Designing a minibinder against a viral tail protein

The surface in question, on a tail protein from a viral metagenome, is mostly β-strand, bordered by loops and a short helical stretch. It mixes aromatic and aliphatic side chains with small polar ones. The binder is a 72-residue miniprotein.

Target sequence: MASGRPDWYSSVAMHGKHNNDYITVNVDELGNMLAKIQGLFGATLKTIAVDTNGIMKANLAVQDLDYLNILSEGVGDVIATSNYGGNGIVVVHTVNPGKTLYLGLLIATLYINIAGNYWVGVRDDGAVEQYHFLKGTSAVGQPTQVIAIPFSPVLKIGEDWDISLWSNDASLLINAFVFGYEK

Starting binder: SKEEDEKYKERFSEELKKLFENRPGSKVELLENGVRLIYLDPFGNQFVITFRVKDRRVYFDSFRYIPKEELQ

Here is the predicted structure of the unmutated complex.
């Protein structure tokens, strides 16, 4: 009926600090500490739920799945190809009709030991140069150069556009390897 | 799951093998957490490109260039 505790007997309660306040921590009927694990959604805290087996369920959203997803099951085709040449345009890859290329890696090997000009870049569906990943001049005796460009986020290139290379001399050779996916 | 990642890693490896099957000196190797592409370019240089495979995604992990002068 009455507790029987003397007036001098103090109960002790655990508190968590919130700003400048101390807030009593709840316990269940077995004495286990009750706590909510929450994530912020905008300005609102959301409690993370557990399933009927007590296993916490959380959805961790990747902020940009296209940014991180080079290849996903059922999403697209792997593109891994190369071409090389000099003295004119060489197409490395033309984006397939109805697809977008998500380019993740370009590796260029430049055999540029003679004087000349070169580029590696993107042309539109009318074969008009849009931009270059690499463009420059070379000199006699210049050593072979290797340049690797990872794209993070992946670079999107539309259908019928291409990745191409060019030099002004047949002895000024460029090899370009591209890796990504199309969907 | 780990089983799903292994299946996806093997699928990606097989797709790479098809793309490079007619490239002498090139090969594809399975790794614990990814795939290694060994690519021999037309100038005789070797590239070792490592991809990490996790959660049904392929990430570029690392790149190593070995000029032909060092392959002998």
């Amino acid at each position: 009926m009455a507790s029987g505790r003397p007036d001098w007997y103090s109960s002790v309660a655990m508190h968590g600090k919130h700003n400048n306040d101390y807030i009593t921590v709840n316990v269940d009927e077995l004495g286990n500490m009750l706590a909510k694990i929450q994530g912020l959604f905008g300005a609102t805290l959301k409690t993370i739920a557990v399933d009927t087996n007590g296993i916490m369920k959380a959805n961790l959203a990747v902020q940009d799945l296209d940014y991180l997803n080079i290849l996903s099951e059922g999403v697209g085709d792997v593109i891994a190809t190369s071409n090389y040449g000099g003295n004119g345009i060489v197409v490395v890859h033309t984006v397939n009709p109805g697809k977008t290329l998500y380019l993740g890696l370009l590796i260029a090997t430049l055999y540029i030991n003679i004087a000349g000009n070169y580029w590696v870049g993107v042309r539109d569906d009318g074969a008009v140069e849009q931009y270059h990943f690499l463009k420059g001049t070379s000199a006699v005796g210049q050593p072979t150069q290797v340049i690797a460009i990872p794209f993070s986020p992946v670079l999107k290139i539309g259908e019928d556009w291409d990745i191409s290379l060019w030099s002004n001399d047949a002895s000024l050779l460029i090899n370009a390897f591209v890796f990504g996916y199309e969907k | 799951s780990k089983e799903e990642d292994e299946k996806y890693k093997e699928r990606f490896s097989e797709e790479l093998k098809k793309l490079f099957e007619n490239r002498p000196g090139s090969k594809v190797e399975l790794l614990e957490n990814g795939v290694r592409l060994i690519y021999l370019d037309p100038f005789g240089n070797q590239f070792v490109i490592t991809f990490r495979v996790k959660d049904r995604r392929v990430y570029f992990d690392s790149f190593r260039y070995i000029p032909k002068e060092e392959l002998q």

All structures and outcomes here come from computation, not measurement. The starting binder has no reliably predicted position on the target. Every mutation is in the binder, and each variant is built on, and compared with, the best design so far.

Variant 1. Y39F is expected to improve binding. The binder now settles into a defined position, with F39, on its second strand, resting against the target's F177. Removing the hydroxyl may ease this meeting of aromatic rings, though there is no earlier interface to compare. The mutation is kept.

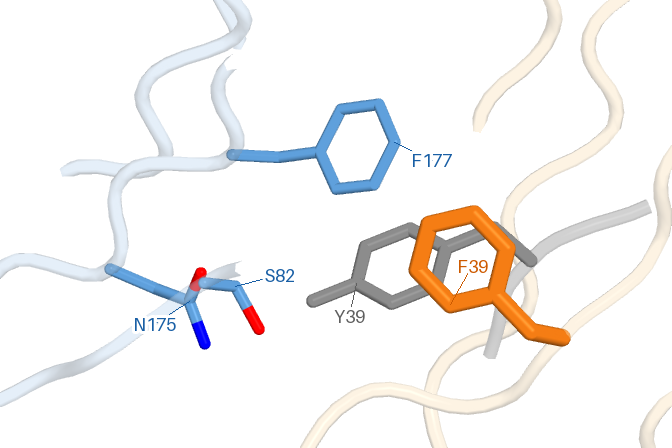
Y39F near target S82, N175 and F177, with the old side chain gray, the new one orange and target residues blue. Here and below, any dashes link polar atoms that lie close in one sampled model; a bond that most other predictions lack is treated as absent in the text.

Variant 2. With Y65F, the predicted interface is about as good as that of the best design so far. This fourth-strand ring still lies against the target's T109 and V146 and adds T144, while binder V58 loses touch with target L71. The hydroxyl seems dispensable here, but with no gain, Y65 stays.

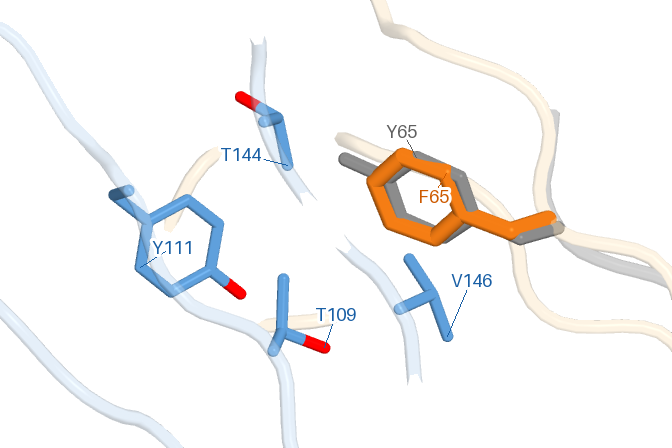
Y65F with target T109, Y111, T144 and V146.

Variant 3. Carrying R11H/F60W, the binder is predicted to attach about as firmly as before. In the first helix, H11 gives up arginine's contact with target G74. On the fourth strand, W60 meets the same target residues as phenylalanine, L105 and P150, so the larger ring finds no new partner. Neither mutation is kept.

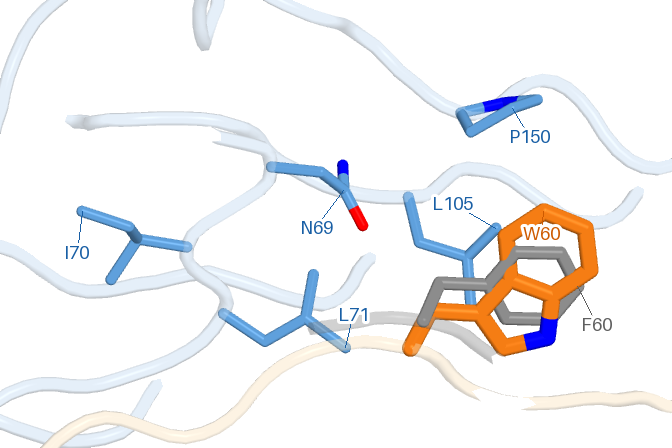
F60W with target N69, I70, L71, L105 and P150.

Variant 4. R11K/R57K/F63V seems to enhance predicted affinity greatly. K11 grazes the target's E73. On the fourth strand, K57 lies against target N69, which arginine only brushed, and V63 retains target I107 but lets go of V146 and A148. Binder R56 gains a backbone hydrogen bond with target E73. The smaller side chains may let the binder seat more closely, but their contributions cannot be separated. All three are carried forward.

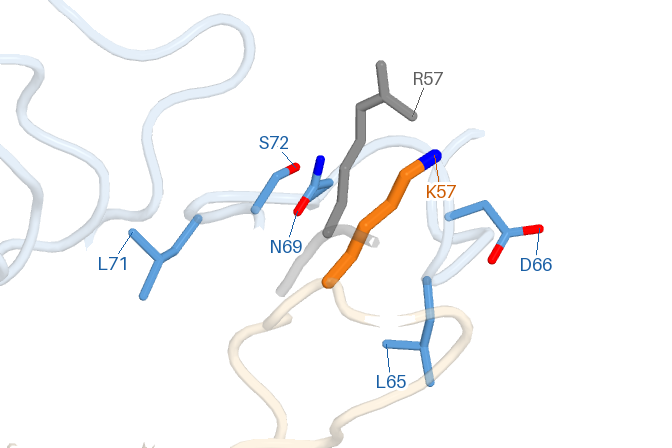
R57K with target L65, D66, N69, L71 and S72.

Variant 5. As I read the prediction, R52L/Y59H is a large loss for binding. R52, on the third strand, only skims target L65, and leucine makes no lasting contact. Y59, on the fourth, lies across the target's L65, D66, L68 and N69, and histidine holds none of them. A smaller, more polar ring probably suits that partly oily patch poorly. The pair is dropped.

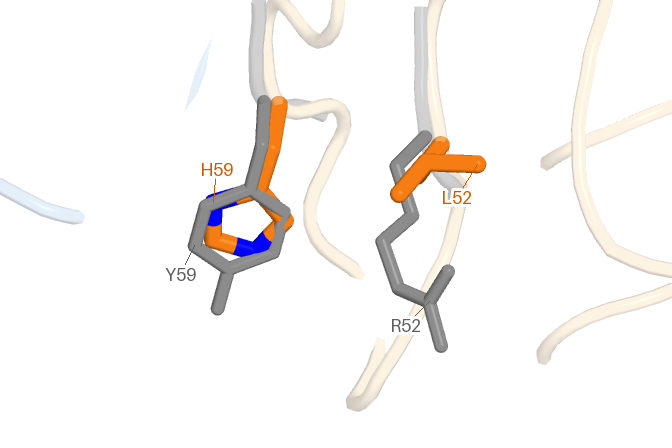
Y59H and R52L, with the old binder laid onto the new pose and no target residue near enough to draw.

Variant 6. In this model, R23K/F39Q appears to leave the binder better at binding the target. In a loop, K23 trades arginine's hydrogen bond to target S82 for a glancing touch. Q39 still rests on target F177, so that contact needs no ring. The contacts do not explain the gain, but both mutations are kept.

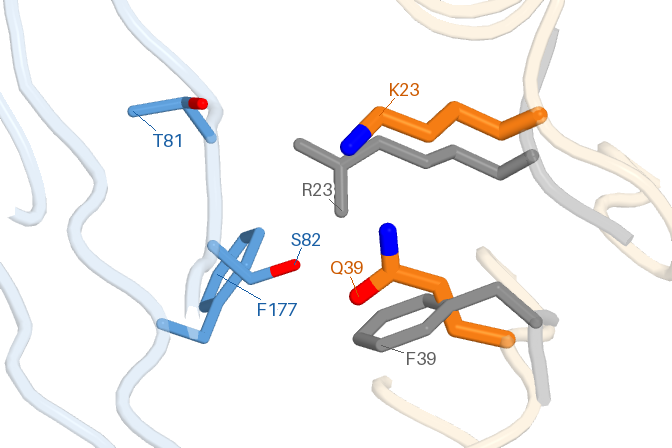
F39Q and R23K with target T81, S82 and F177.

Variant 7. Y8L/F43Y is expected to weaken binding sharply. L8, in the first helix, still touches target E73, and Y43, in a loop, still meets target Y111 and L173. Binder R56, however, loses its salt bridge with target E73. That may contribute, although the size of the drop is hard to explain from so little change. Both are discarded.

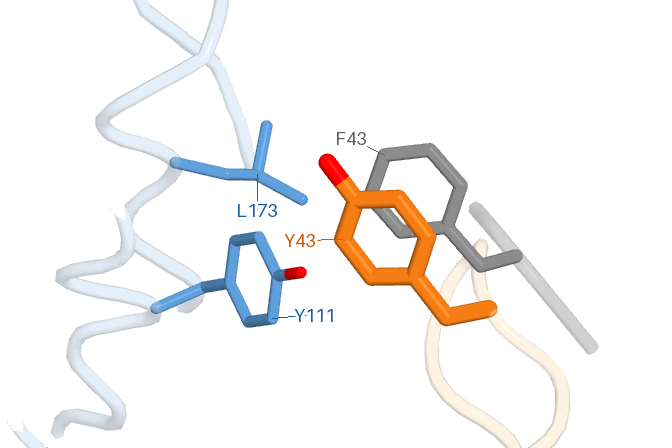
F43Y with target Y111 and L173.

Variant 8. With L37T/N45D/R56T, the predicted interface is much poorer, and the binder can no longer be placed reliably. Beforehand, second-strand L37 rests on target F177, third-strand N45 grazes target Y111, and loop residue R56 holds target E73 by packing, a backbone hydrogen bond and a salt bridge. Threonine cannot supply that positive charge, but any of the three could be responsible. None is kept.

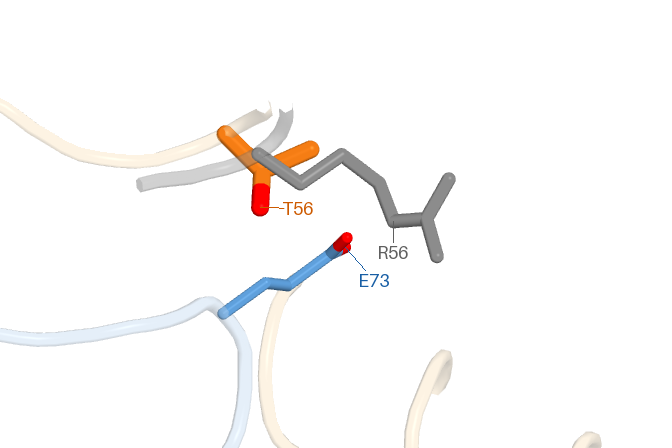
R56T beside target E73, with the variant laid onto the earlier design's pose.

Variant 9. Carrying N33D, the binder is predicted to hold on with much the same firmness. Neither asparagine nor aspartate at this loop position makes lasting contact with the target, which probably explains why the added charge matters little. N33 stays.

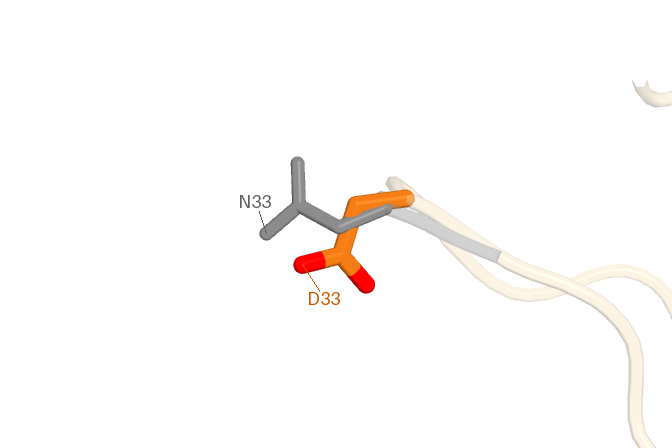
N33D, with no target residue near enough to draw.

Variant 10. F51I/R56L/F60Y seems to diminish predicted affinity severely. I51, on the third strand, keeps the contact with target F179, while Y60 keeps target L105 and swaps A148 for P150. L56 loses all of arginine's hold on target E73, and binder Y8 leaves that glutamate too. Losing the charge pair is a plausible cause, though untested alone. The set is rejected.

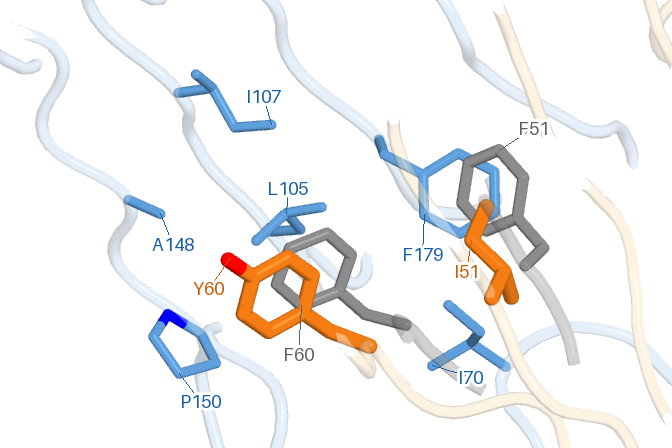
F60Y and F51I with target I70, L105, I107, A148, P150 and F179.

Variant 11. My reading is that F43K/F47D is a predicted gain for binding. K43 keeps target Y111 but releases L173. On the third strand, F47 lies against target T109 and V146, whereas D47 hydrogen-bonds to target T109 and N175 and touches F177. Binder Q39 gains hydrogen bonds to target S82 and N175, and binder Y8 gains one to the backbone of target E73. A polar network probably suits these hydroxyl and amide groups, though K43 may share the credit. Both are carried forward.

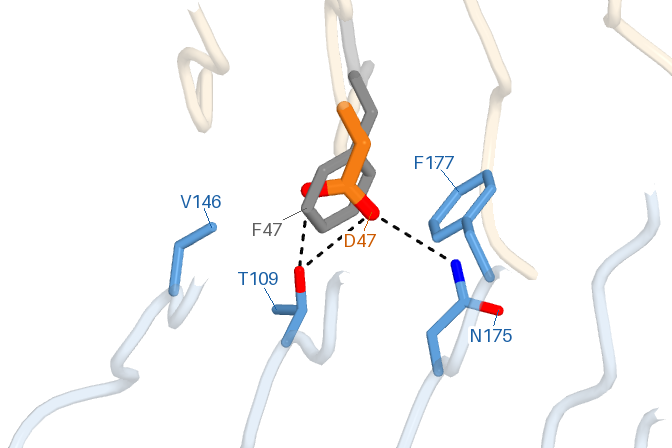
F47D with target T109, V146, N175 and F177.

Variant 12. In this model, F51A/V58I appears to leave the binder far worse at binding, with no dependable placement. Beforehand, F51 covers target I70 and F179, while V58 packs against target L71 and hydrogen-bonds through its backbone along target N69 to L71. Alanine may leave a hydrophobic gap, or isoleucine may crowd the paired strands. Neither is kept.

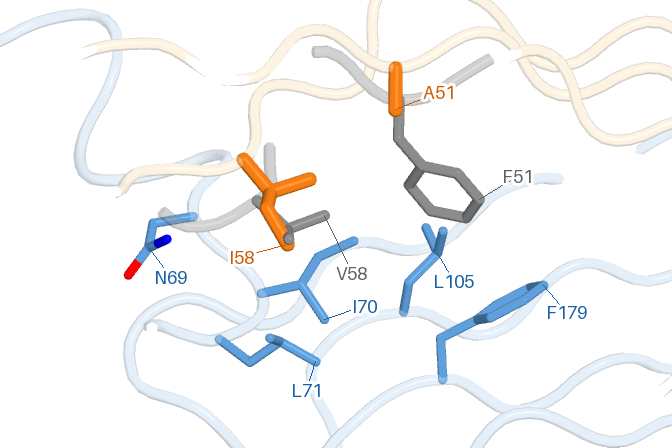
V58I and F51A with target N69, I70, L71, L105 and F179, the variant laid onto the earlier design's pose.

Variant 13. P42Y/R56I/K57Y is expected to weaken binding greatly. Y42, in a loop, touches target Y84 as proline does. The binder shifts, however: I56 leaves target E73 for N69 and S72, and Y57 keeps target N69 but loses S72. Binder Y8 and K11 also lose target E73, again suggesting that this glutamate is an anchor. All three are dropped.

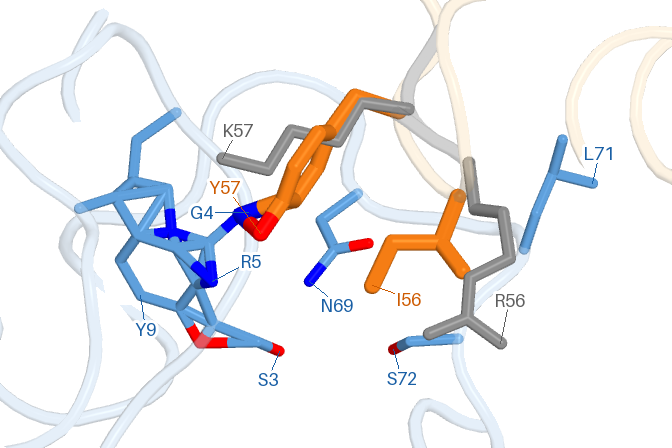
K57Y and R56I with target S3, G4, R5, Y9, N69, L71 and S72, the old binder laid onto the new pose.

Variant 14. With Y8V/S13A/Y65F, the predicted interface is poorer than that of the best design so far. Position 13, in the first helix, stays clear of the target, and F65 keeps tyrosine's partners. V8 loses both the packing and the hydrogen bond that Y8 makes with target E73, and the hold of binder K11 and R56 on that residue loosens. The set is not kept.

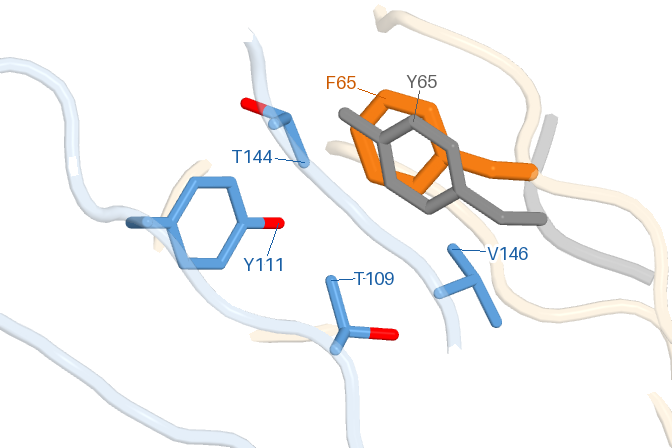
Y65F with target T109, Y111, T144 and V146.

Variant 15. Carrying Y8V/R64E/Y65F, the binder is predicted to attach less firmly. Position 64, on the fourth strand, makes no lasting target contact with either charge. F65 again keeps its partners, and the same contacts with target E73 disappear. Since Y65F alone is neutral in an earlier design, suspicion falls on Y8V, which is probably too short to reach. This set is also discarded.

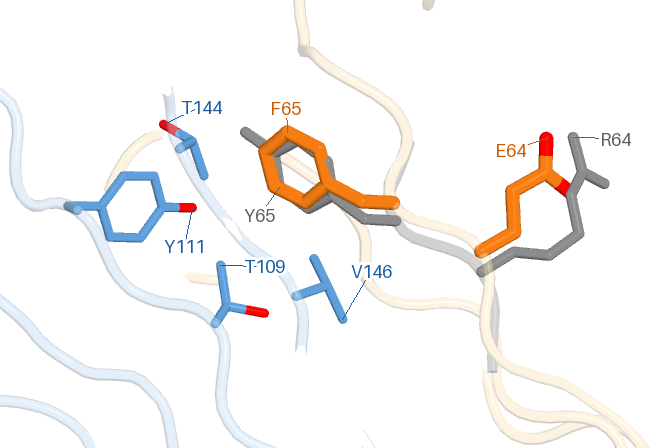
Y65F and R64E with target T109, Y111, T144 and V146.

Variant 16. K23Y/L37M/K57M seems to diminish predicted affinity drastically, leaving no trustworthy placement. Beforehand, K23 hydrogen-bonds to the backbone of target S82, L37 rests on target F179, and K57 lies against target N69 and S72. Removing both lysines may hurt at these polar sites, but the blame cannot be assigned. None is kept.

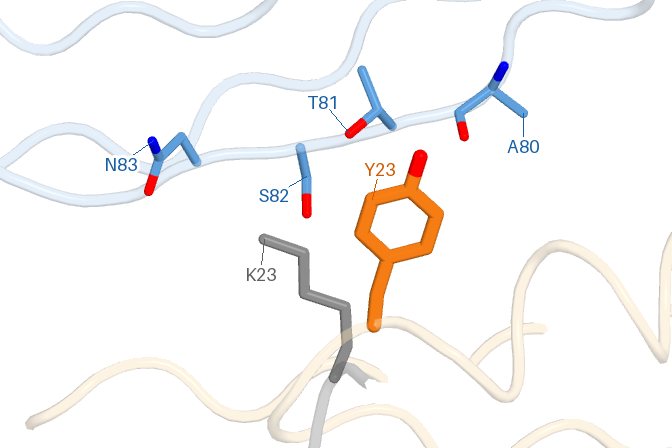
K23Y with target A80, T81, S82 and N83, the variant laid onto the earlier design's pose.

The best design overall is variant 11, which differs from the start by R11K/R23K/Y39Q/F43K/F47D/R57K/F63V. It has a confidently modelled interface and is predicted to bind far better than the starting binder.

Final binder: SKEEDEKYKEKFSEELKKLFENKPGSKVELLENGVRLIQLDPKGNQDVITFRVKDRKVYFDSVRYIPKEELQ

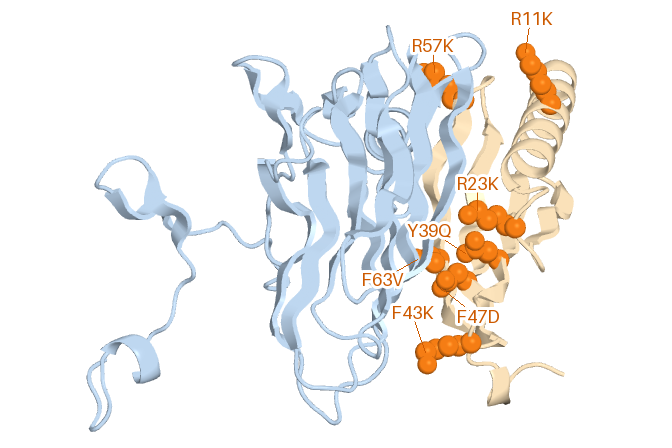
The final complex, with the target pale blue, the binder pale orange and side chains that differ from the start as orange spheres.

The predictions favor a binder that pairs its backbone, through V58 and F60, with the target's L68 to L71, and surrounds target E73 with a tyrosine at position 8 and positive side chains at 11 and 56. They favor hydrophobic side chains at binder 37, 49 and 51 over the target's I70, I107, F177 and F179, with L19 and F20 covering the area around target A80. Along the binder's fourth strand, lysine fits at 57, aromatic rings at 59, 60 and 65, and the smaller valine at 63. Facing the target's S82, T109 and N175, hydrogen-bonding residues such as binder Q39 and D47 are preferred.

The predictions argue against shortening binder Y8, replacing R56 with an uncharged residue, shrinking F51 or Y59, and giving up K57. These warnings are inferences, because each such mutation is tested only alongside others.